# Substitutions in an antibody Fv against cytochrome c6

The antibody covers a surface of cytochrome c6 made mostly of loops, with a short helical stretch beside them. Nonpolar side chains lie here among asparagines and exposed backbone groups.

Target sequence: MKTLLTILALTLVTLTTWLSTPAFAADIADGAKVFSANCAACHMGGGNVVMANKTLKKEALEQFGMNSADAIMYQVQNGKNAMPAFGGRLSEAQIENVAAYVLDQSSKNWAG

Starting Fv: VH: QVQLVQSGAEVKKPGSSVKVSCKASGYTFTDYLISWVRQAPGQGLEYLGIIVPLFGYANYNEKFKGRVTITADKSTSTAYMELSSLRSEDTAVYYCARQAPGRARGDSIFDVWGQGTMVTVSS VL: DVVMTQSPLSLPVTLGQPASISCRSSQSVQSSDGDNYLYWFQQRPGQSPRRLIYKASNRSSGVPDRFSGSGSGTDFTLKISRVEAEDVGVYYCMQTYYFPYTFGQGTKLEIK

The two are predicted to dock like this:
């Protein structure tokens, strides 16, 4: 009885961990690595070195219609002006992860 | 020592094109951006556009839309600015200037300038 | 485009006396973080421009401490505490908050 309950509890915790793990949700830690390697040259700290008013901060994302994962992913995929297209350079998962990272950081005002 | 060395003076006819080069040395070319600025004789400074050499992508002042092309050759650490359909009012000294991403210690907006290239447009 | 207006456009100064140059922008060039995307350049006769001040108040490396910048938002000032003969030239302010970047008309400093 107790051994069966212990095994069942361990399997439930393992299943919950598997069901709630990054396999079904964006991986913000991977997004941070993608951002550091590909985006920080122009967007470090959530800024924009070319167009200083078009930042990755929450207010600017809202102002420019970029405050959703879909909008960010589209622009990362396709580029715009001096921002390169990453659709052939990053996997779809990496693009999703970096978009999630940007939204997470914008909600924290890029405080880490 | 960080330097931007530009190509020599050019005399052009109206309707032709000019391509000015800007060779970088003393730093990692792909870590920085390059902007282009011009100055007509006796006049102030006017901004043309910027390139991200790492990716080869550029952004332009709308006033020059369709006439300015900015490119970079990573293998030679050289940026280029080409201005087409030249007019007499395009007579100016053309400058390249370096611009770092905001991650660098201090600010690198136009911290280094080329020596300038005089382009004279006359018939 | 953001209009940058300098005053005065011509500034005759006696050696050893102070000089002050005003730069006003048609829109605020201050970010939500408080950074002012305002820069000062000096162009000596026959030379390329040289950066003096970045982000409104920071001296570039190698710039003498008699040069200082101040201001925020739309109103900025470059001061030279004691003008020297080598300070002759034209001074430009520039904003990089909005694209395209725009310059003031220039202020010609002369020794009288």
């Amino acid at each position: 009885m107790k051994t069966l309950l212990t095994i069942l509890a361990l399997t439930l915790v393992t299943l919950t961990t598997w069901l709630s793990t990054p396999a079904f949700a964006a991986d913000i830690a991977d997004g941070a690595k993608v951002f550091s390697a590909n985006c920080a040259a122009c967007h470090m700290g959530g800024g924009n070195v070319v167009m200083a008013n078009k930042t990755l901060k929450k207010e600017a994302l809202e102002q420019f219609g970029m405050n959703s994962a879909d909008a960010i992913m589209y622009q990362v995929q396709n580029g715009k002006n001096a921002m390169p297209a990453f659709g052939g350079r990053l996997s779809e998962a990496q693009i999703e992860n970096v978009a999630a990272y940007v939204l997470d950081q914008s909600s924290k005002n890029w405080a880490g | 020592q960080v330097q931007l060395v530009q190509s020599g003076a050019e005399v052009k006819k109206p309707g032709s094109s000019v391509k000015v080069s800007c060779k970088a040395s003393g730093y990692t070319f792909t870590d920085y951006l390059i902007s282009w600025v011009r100055q007509a004789p006796g006049q102030g400074l006017e901004y043309l556009g910027i390139i991200v050499p790492l990716f080869g992508y550029a952004n332009y002042n709308e006033k020059f839309k369709g006439r300015v092309t900015i490119t970079a050759d990573k293998s030679t650490s050289t940026a280029y600015m080409e201005l087409s359909s030249l007019r007499s009012e395009d007579t100016a000294v053309y400058y390249c200037a370096r611009q770092a991403p905001g991650r660098a210690r201090g600010d690198s907006i136009f911290d280094v300038w080329g020596q300038g290239t005089m382009v004279t447009v006359s018939s | 485009d953001v209009v940058m207006t300098q005053s005065p456009l011509s500034l005759p100064v006696t050696l050893g006396q102070p000089a002050s140059i005003s730069c006003r922008s048609s829109q605020s060039v201050q970010s939500s973080d408080g950074d002012n995307y305002l820069y000062w350049f000096q162009q000596r006769p026959g030379q390329s421009p040289r950066r003096l001040i970045y982000k409104a108040s920071n001296r570039s490396s190698g710039v003498p401490d008699r040069f200082s910048g101040s201001g925020s938002g739309t109103d900025f000032t470059l001061k030279i505490s004691r003008v020297e003969a080598e300070d002759v030239g034209v001074y430009y302010c520039m904003q990089t908050y909005y694209f395209p970047y725009t310059f003031g008309q220039g202020t010609k400093l002369e020794i009288k």

Numbering is sequential along each chain. Antibody residues carry the label VH or VL, and all others belong to the target. Every structure and outcome here is a computational prediction, not an assay result. Each step is compared with the baseline, the best design so far.

## Isoleucine for VH Tyr57, threonine for VH Ala58

With isoleucine in place of VH Tyr57 and threonine in place of VH Ala58, predicted binding is reduced. The tyrosine, in CDR-H2, lies against target Ala82, Met83 and Pro84 and hydrogen-bonds to the Ala85 backbone, while the alanine only grazes the target. The variant cannot be placed reliably, so the cause is unresolved. The starting design remains the baseline.

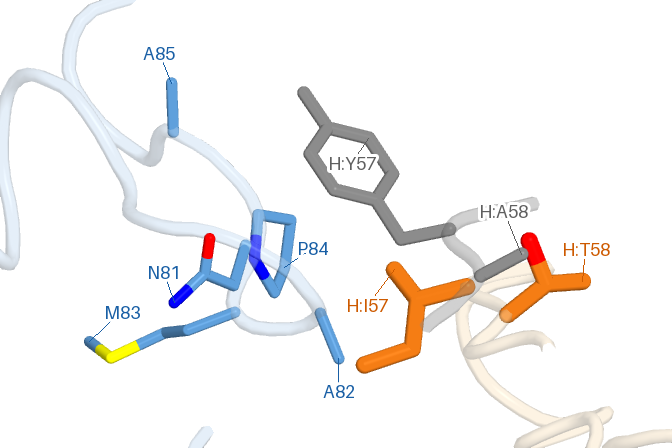
VH Ile57 and VH Thr58 near target Asn81 to Ala85, with old side chains gray, new ones orange and target residues blue. Each close-up shows one of several predicted models, with close polar atoms joined by dashes; some don't hold up in repeat predictions, and the text doesn't count them.

## Tryptophan for VL Phe99, phenylalanine for VL Tyr101

Tryptophan in place of VL Phe99 and phenylalanine in place of VL Tyr101 give a worse predicted binder. In the baseline, VL Phe99 rests on target Val50 and Met51, and VL Tyr101 hydrogen-bonds to the backbone of Val49 and Val50. Added bulk or the missing hydroxyl could be responsible, but no dependable model of the complex emerges. Neither substitution is kept.

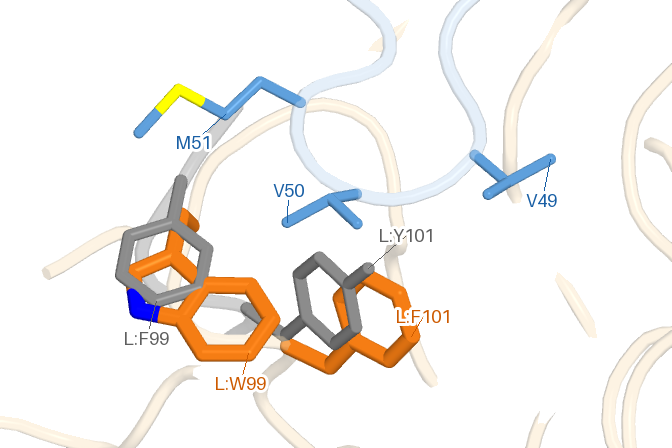
VL Trp99 and VL Phe101 with target Val49, Val50 and Met51.

## Threonine for VL Tyr101

The outcome of threonine in place of VL Tyr101 is a predicted loss of binding. Threonine retains a hydroxyl but is probably too short to reach the target backbone or cover Val50 as the ring does. Its placement is uncertain, and the tyrosine stays.

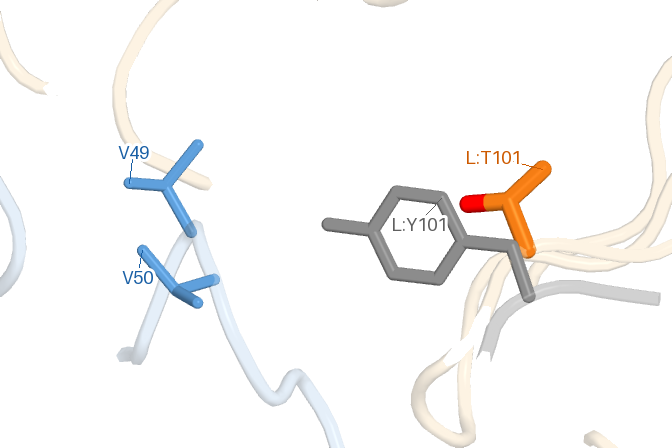
Threonine in place of VL Tyr101, with target Val49 and Val50.

## Leucine for VH Ile50, arginine for VL Tyr97

With leucine in place of VH Ile50 and arginine in place of VL Tyr97, the complex is expected to form far less readily. The isoleucine contacts target Val50, while the tyrosine lies against Ala52 and Asn53 and pairs with them backbone to backbone. No trustworthy structure shows what replaces these contacts, and both substitutions are dropped.

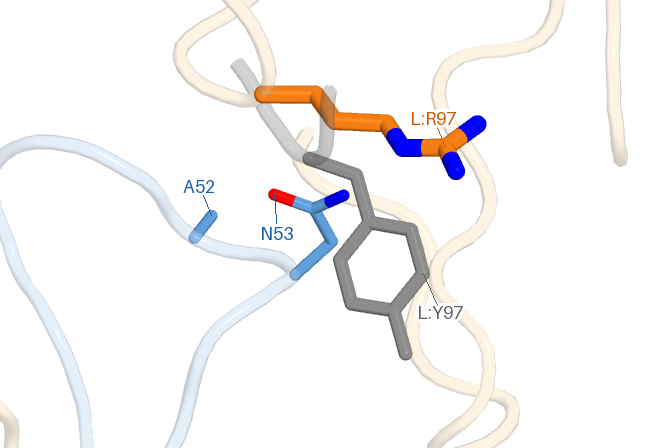
Arginine in place of VL Tyr97, with target Ala52 and Asn53.

## Lysine for VH Tyr57

Computed against the baseline, lysine in place of VH Tyr57 is strongly positive for binding. Lysine keeps contact with target Ala82 and Pro84 but gives up Met83 and the hydrogen bond to Ala85. VL Tyr101 also loses its bond to Val49. These losses do not explain the gain, although a flexible, positively charged side chain may suit this loop better than a ring. The variant becomes the baseline.

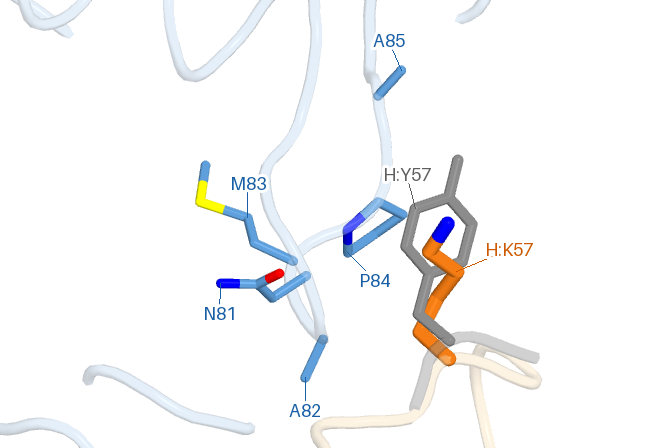
Lysine in place of VH Tyr57, with target Asn81 to Ala85.

## Arginine for VH Phe55, phenylalanine for VL Tyr98

Arginine in place of VH Phe55 and phenylalanine in place of VL Tyr98 send predicted affinity sharply down. The arginine still touches target Pro84 but brings a positive charge near Arg89, suggesting repulsion. The phenylalanine preserves contact with Asn53, while VH Asn59 loses Asn81. The two substitutions' effects cannot be separated, and neither is kept.

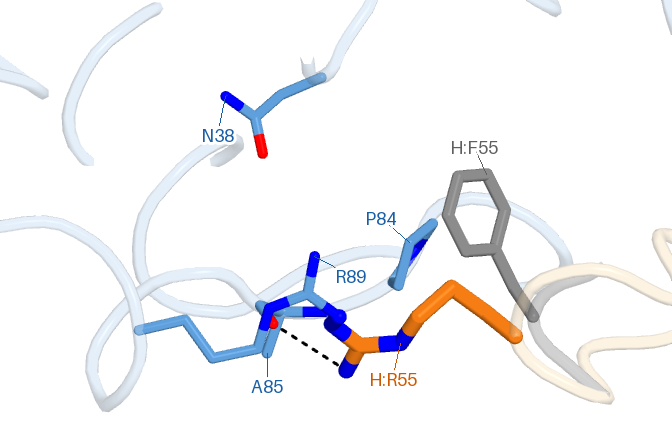
Arginine in place of VH Phe55, with target Pro84 and Arg89.

## Tyrosine for VH Val52, leucine for VH Arg103

With tyrosine in place of VH Val52 and leucine in place of VH Arg103, predicted binding is greatly reduced. The valine hardly reaches the target, whereas tyrosine meets Ala41, Cys42 and Val49 and hydrogen-bonds to the Ala41 backbone. Leucine exchanges the arginine's contact with Met44 for Val49, Val50 and Ala52. The added contacts may reflect a shifted, less favorable fit. The baseline stands.

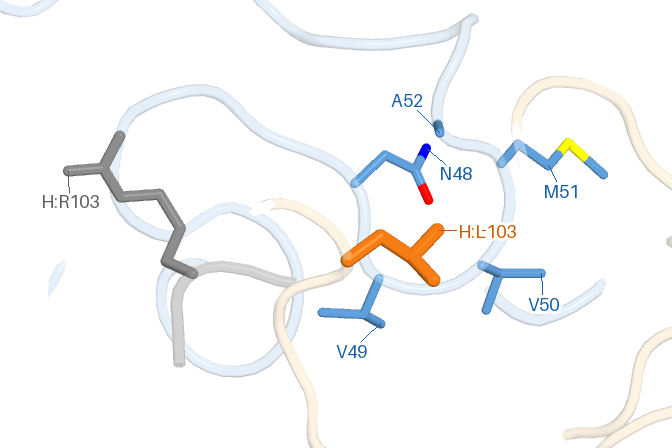
Leucine in place of VH Arg103 near target Val49, Val50 and Ala52, with the old binder superposed on the new pose.

## Isoleucine for VH Asn59, asparagine for VL Tyr98

Isoleucine in place of VH Asn59 and asparagine in place of VL Tyr98 make a worse binder in the prediction. Isoleucine adds target Ala82 to the existing Asn81 contact, and asparagine trades packing against Asn53 for a hydrogen bond. However, VL Tyr97 loses its backbone bond to Ala52 and VL Phe99 leaves Val50, which may outweigh the additions. The pair is set aside.

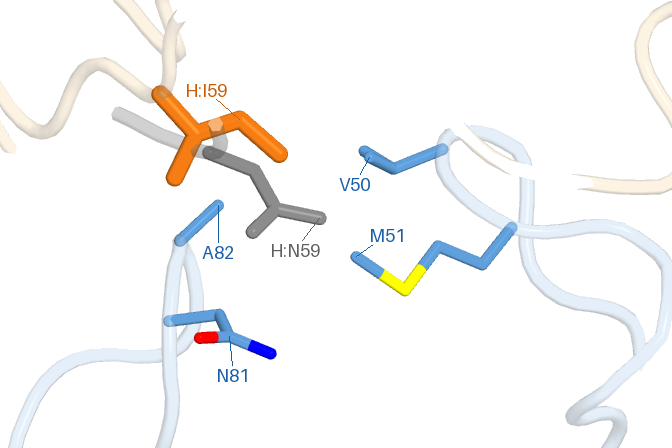
Isoleucine in place of VH Asn59, with target Asn81 and Ala82.

## Arginine for VH Lys57

The outcome of arginine in place of VH Lys57 is no real change in predicted binding. Arginine retains target Ala82 and Pro84 and adds hydrogen bonds to the backbone of Asn81 and Met83. Such bonds replace bonds to water, which may be why they bring no net benefit. Lysine stays.

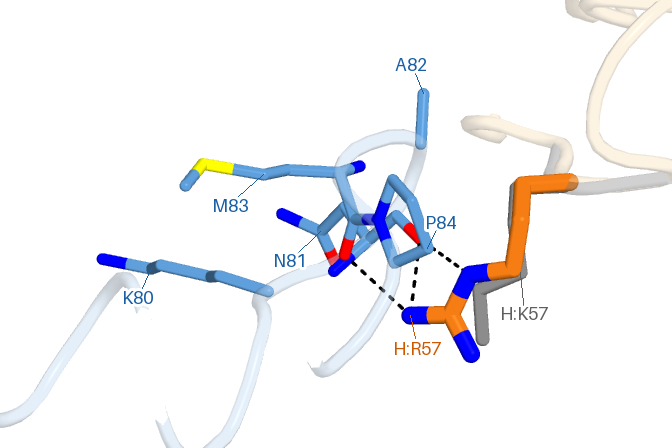
Arginine in place of VH Lys57, with target Lys80 to Pro84.

## Leucine for VH Pro101, glycine for VH Arg103

With leucine in place of VH Pro101 and glycine in place of VH Arg103, the complex is predicted to form more readily. Leucine settles against target Ala41, which the baseline's proline only brushes, while glycine largely gives up Met44. Better packing or a freer CDR-H3 backbone could account for the gain. Both substitutions enter the baseline.

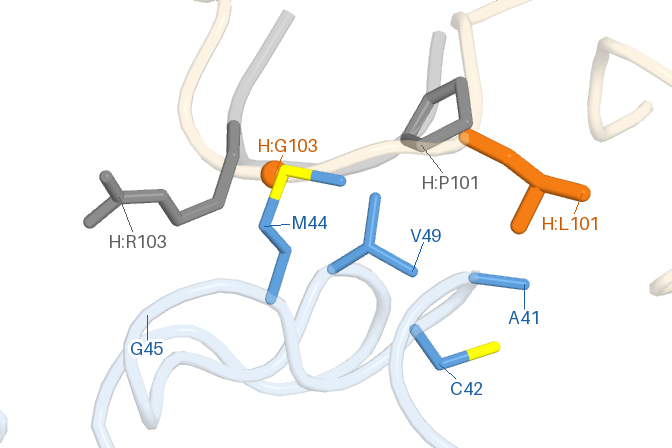
VH Leu101 and VH Gly103 with target Ala41, Met44 and Val49.

## Valine for VL Tyr97, tryptophan for VL Phe99

Computed against the baseline, valine in place of VL Tyr97 with tryptophan in place of VL Phe99 is strongly negative for binding. Tryptophan maintains contact with target Val50 and Met51, but valine holds only Asn53, releasing Ala52. Other VL residues bond to Ala52 instead, and the salt bridge from VL Asp33 to target Lys57 breaks, suggesting that VL sits differently. The baseline is retained.

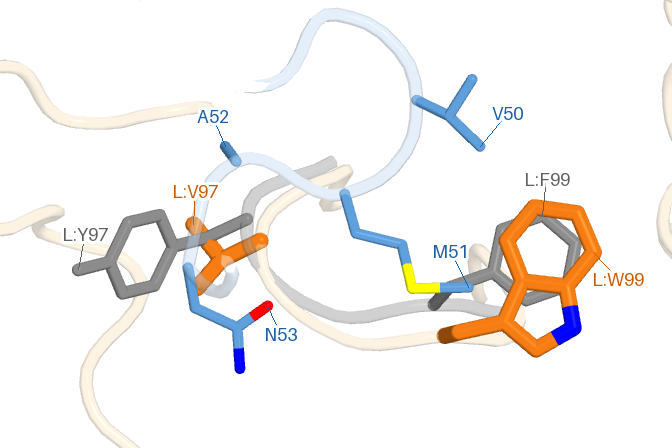
VL Val97 and VL Trp99 with target Val50 to Asn53.

## Valine for VH Gly103

Valine in place of VH Gly103 leaves predicted affinity about level. It restores contact with target Met44, which glycine scarcely reaches, so that contact appears to be worth little. Glycine is kept.

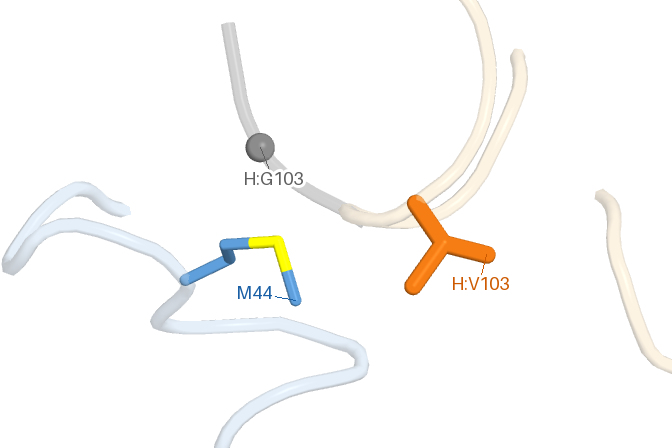
Valine in place of VH Gly103 near target Met44, with the old binder superposed on the new pose.

## Tyrosine for VH Asn59

With tyrosine in place of VH Asn59, predicted binding is essentially unaltered. The ring preserves contact with target Asn81 and extends to Met51. There seems to be room here for a larger residue but little reward, and asparagine stays.

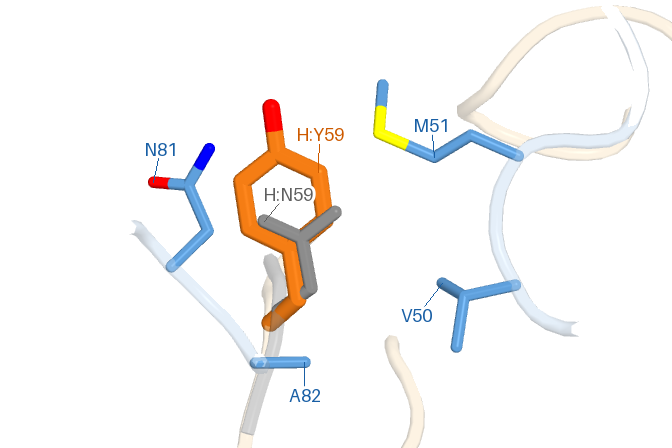
Tyrosine in place of VH Asn59, with target Met51 and Asn81.

## Tyrosine for VH Leu33, leucine for VL Tyr97

Tyrosine in place of VH Leu33 and leucine in place of VL Tyr97 give a far worse predicted binder. VH Leu33 lies just at the edge of target Val49 and Val50, where a ring might crowd the interface. The other substitution removes the ring covering Ala52 and Asn53. Without a reliable model, either explanation is tentative. Neither substitution is carried forward.

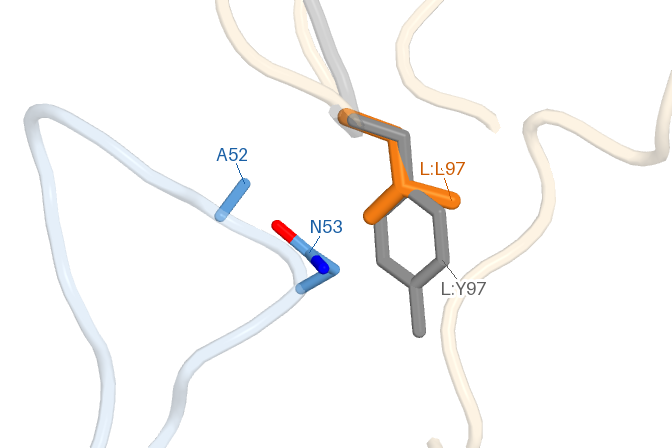
Leucine in place of VL Tyr97, with target Ala52 and Asn53.

## Asparagine for VL Tyr97, arginine for VL Tyr98

The outcome of asparagine in place of VL Tyr97 and arginine in place of VL Tyr98 is a large predicted loss of binding. Asparagine keeps the backbone pairing with target Ala52 and Asn53 but no longer covers Ala52, and arginine nearly loses Asn53. Despite new hydrogen bonds nearby, the salt bridge to target Lys57 breaks again. Polar contacts seem a poor replacement for aromatic packing here, and the baseline stands.

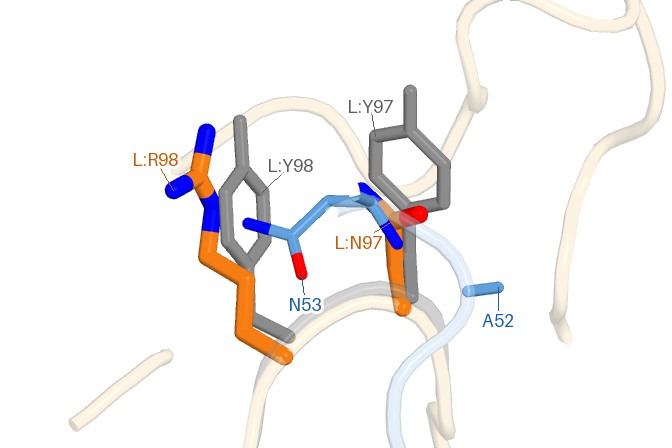
VL Asn97 and VL Arg98 with target Ala52 and Asn53.

## Methionine for VH Leu101, leucine for VH Gly102

With methionine in place of VH Leu101 and leucine in place of VH Gly102, the complex is expected to form more readily. Methionine adds target Cys42 to the Ala41 contact. Leucine keeps the glycine's backbone hydrogen bond to Ala41 and lays a side chain against Cys42, His43, Gly47, Asn48 and Val49. Burying this surface plausibly helps, though neither substitution is tested alone. Both are kept.

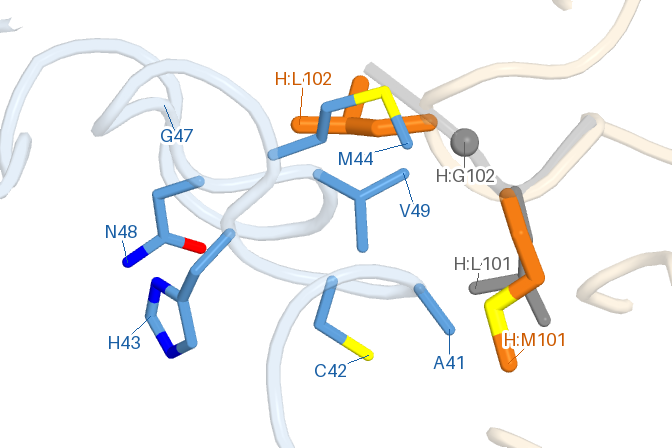
VH Met101 and VH Leu102 with target Ala41 to Met44 and Gly47 to Val49.

## The resulting design and its interface

The best design carries VH Lys57, VH Met101, VH Leu102 and VH Gly103, with VL unchanged. Its interface is modelled with confidence, and it is predicted to bind far better than the start.

Final Fv: VH: QVQLVQSGAEVKKPGSSVKVSCKASGYTFTDYLISWVRQAPGQGLEYLGIIVPLFGKANYNEKFKGRVTITADKSTSTAYMELSSLRSEDTAVYYCARQAMLGARGDSIFDVWGQGTMVTVSS VL: DVVMTQSPLSLPVTLGQPASISCRSSQSVQSSDGDNYLYWFQQRPGQSPRRLIYKASNRSSGVPDRFSGSGSGTDFTLKISRVEAEDVGVYYCMQTYYFPYTFGQGTKLEIK

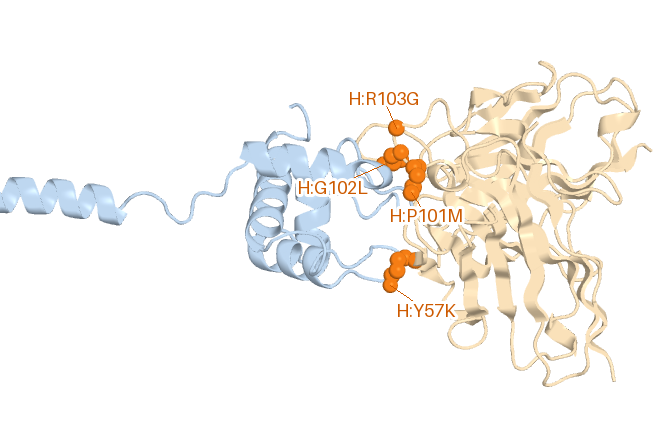
The final complex, with the target pale blue, the binder pale orange and side chains that differ from the start as orange spheres.

The predictions favor a binder that engages three patches of the target. At Ala82 and Pro84, they favor lysine or arginine at VH 57, with VH Phe55 retained. A positive charge at VH 55, close to target Arg89, appears best avoided.

Around target Ala41 to His43, they favor nonpolar side chains at VH 101 and VH 102, with the backbone bond to Ala41 intact. VH 103 accepts glycine or valine, much as VH 59 elsewhere accepts asparagine or tyrosine.

Along target Val49 to Asn53, they favor the original aromatic residues of CDR-L3 and the neighboring salt bridge from VL Asp33. Tyrosine is preferred to threonine at VL 101, and every variant lacking VL Tyr97 is predicted to bind far worse, although each carries a second substitution. With the same caveat, the predictions disfavor tryptophan at VL 99 and tyrosine at VH 33 or VH 52, where the smaller original side chains are the safer choice.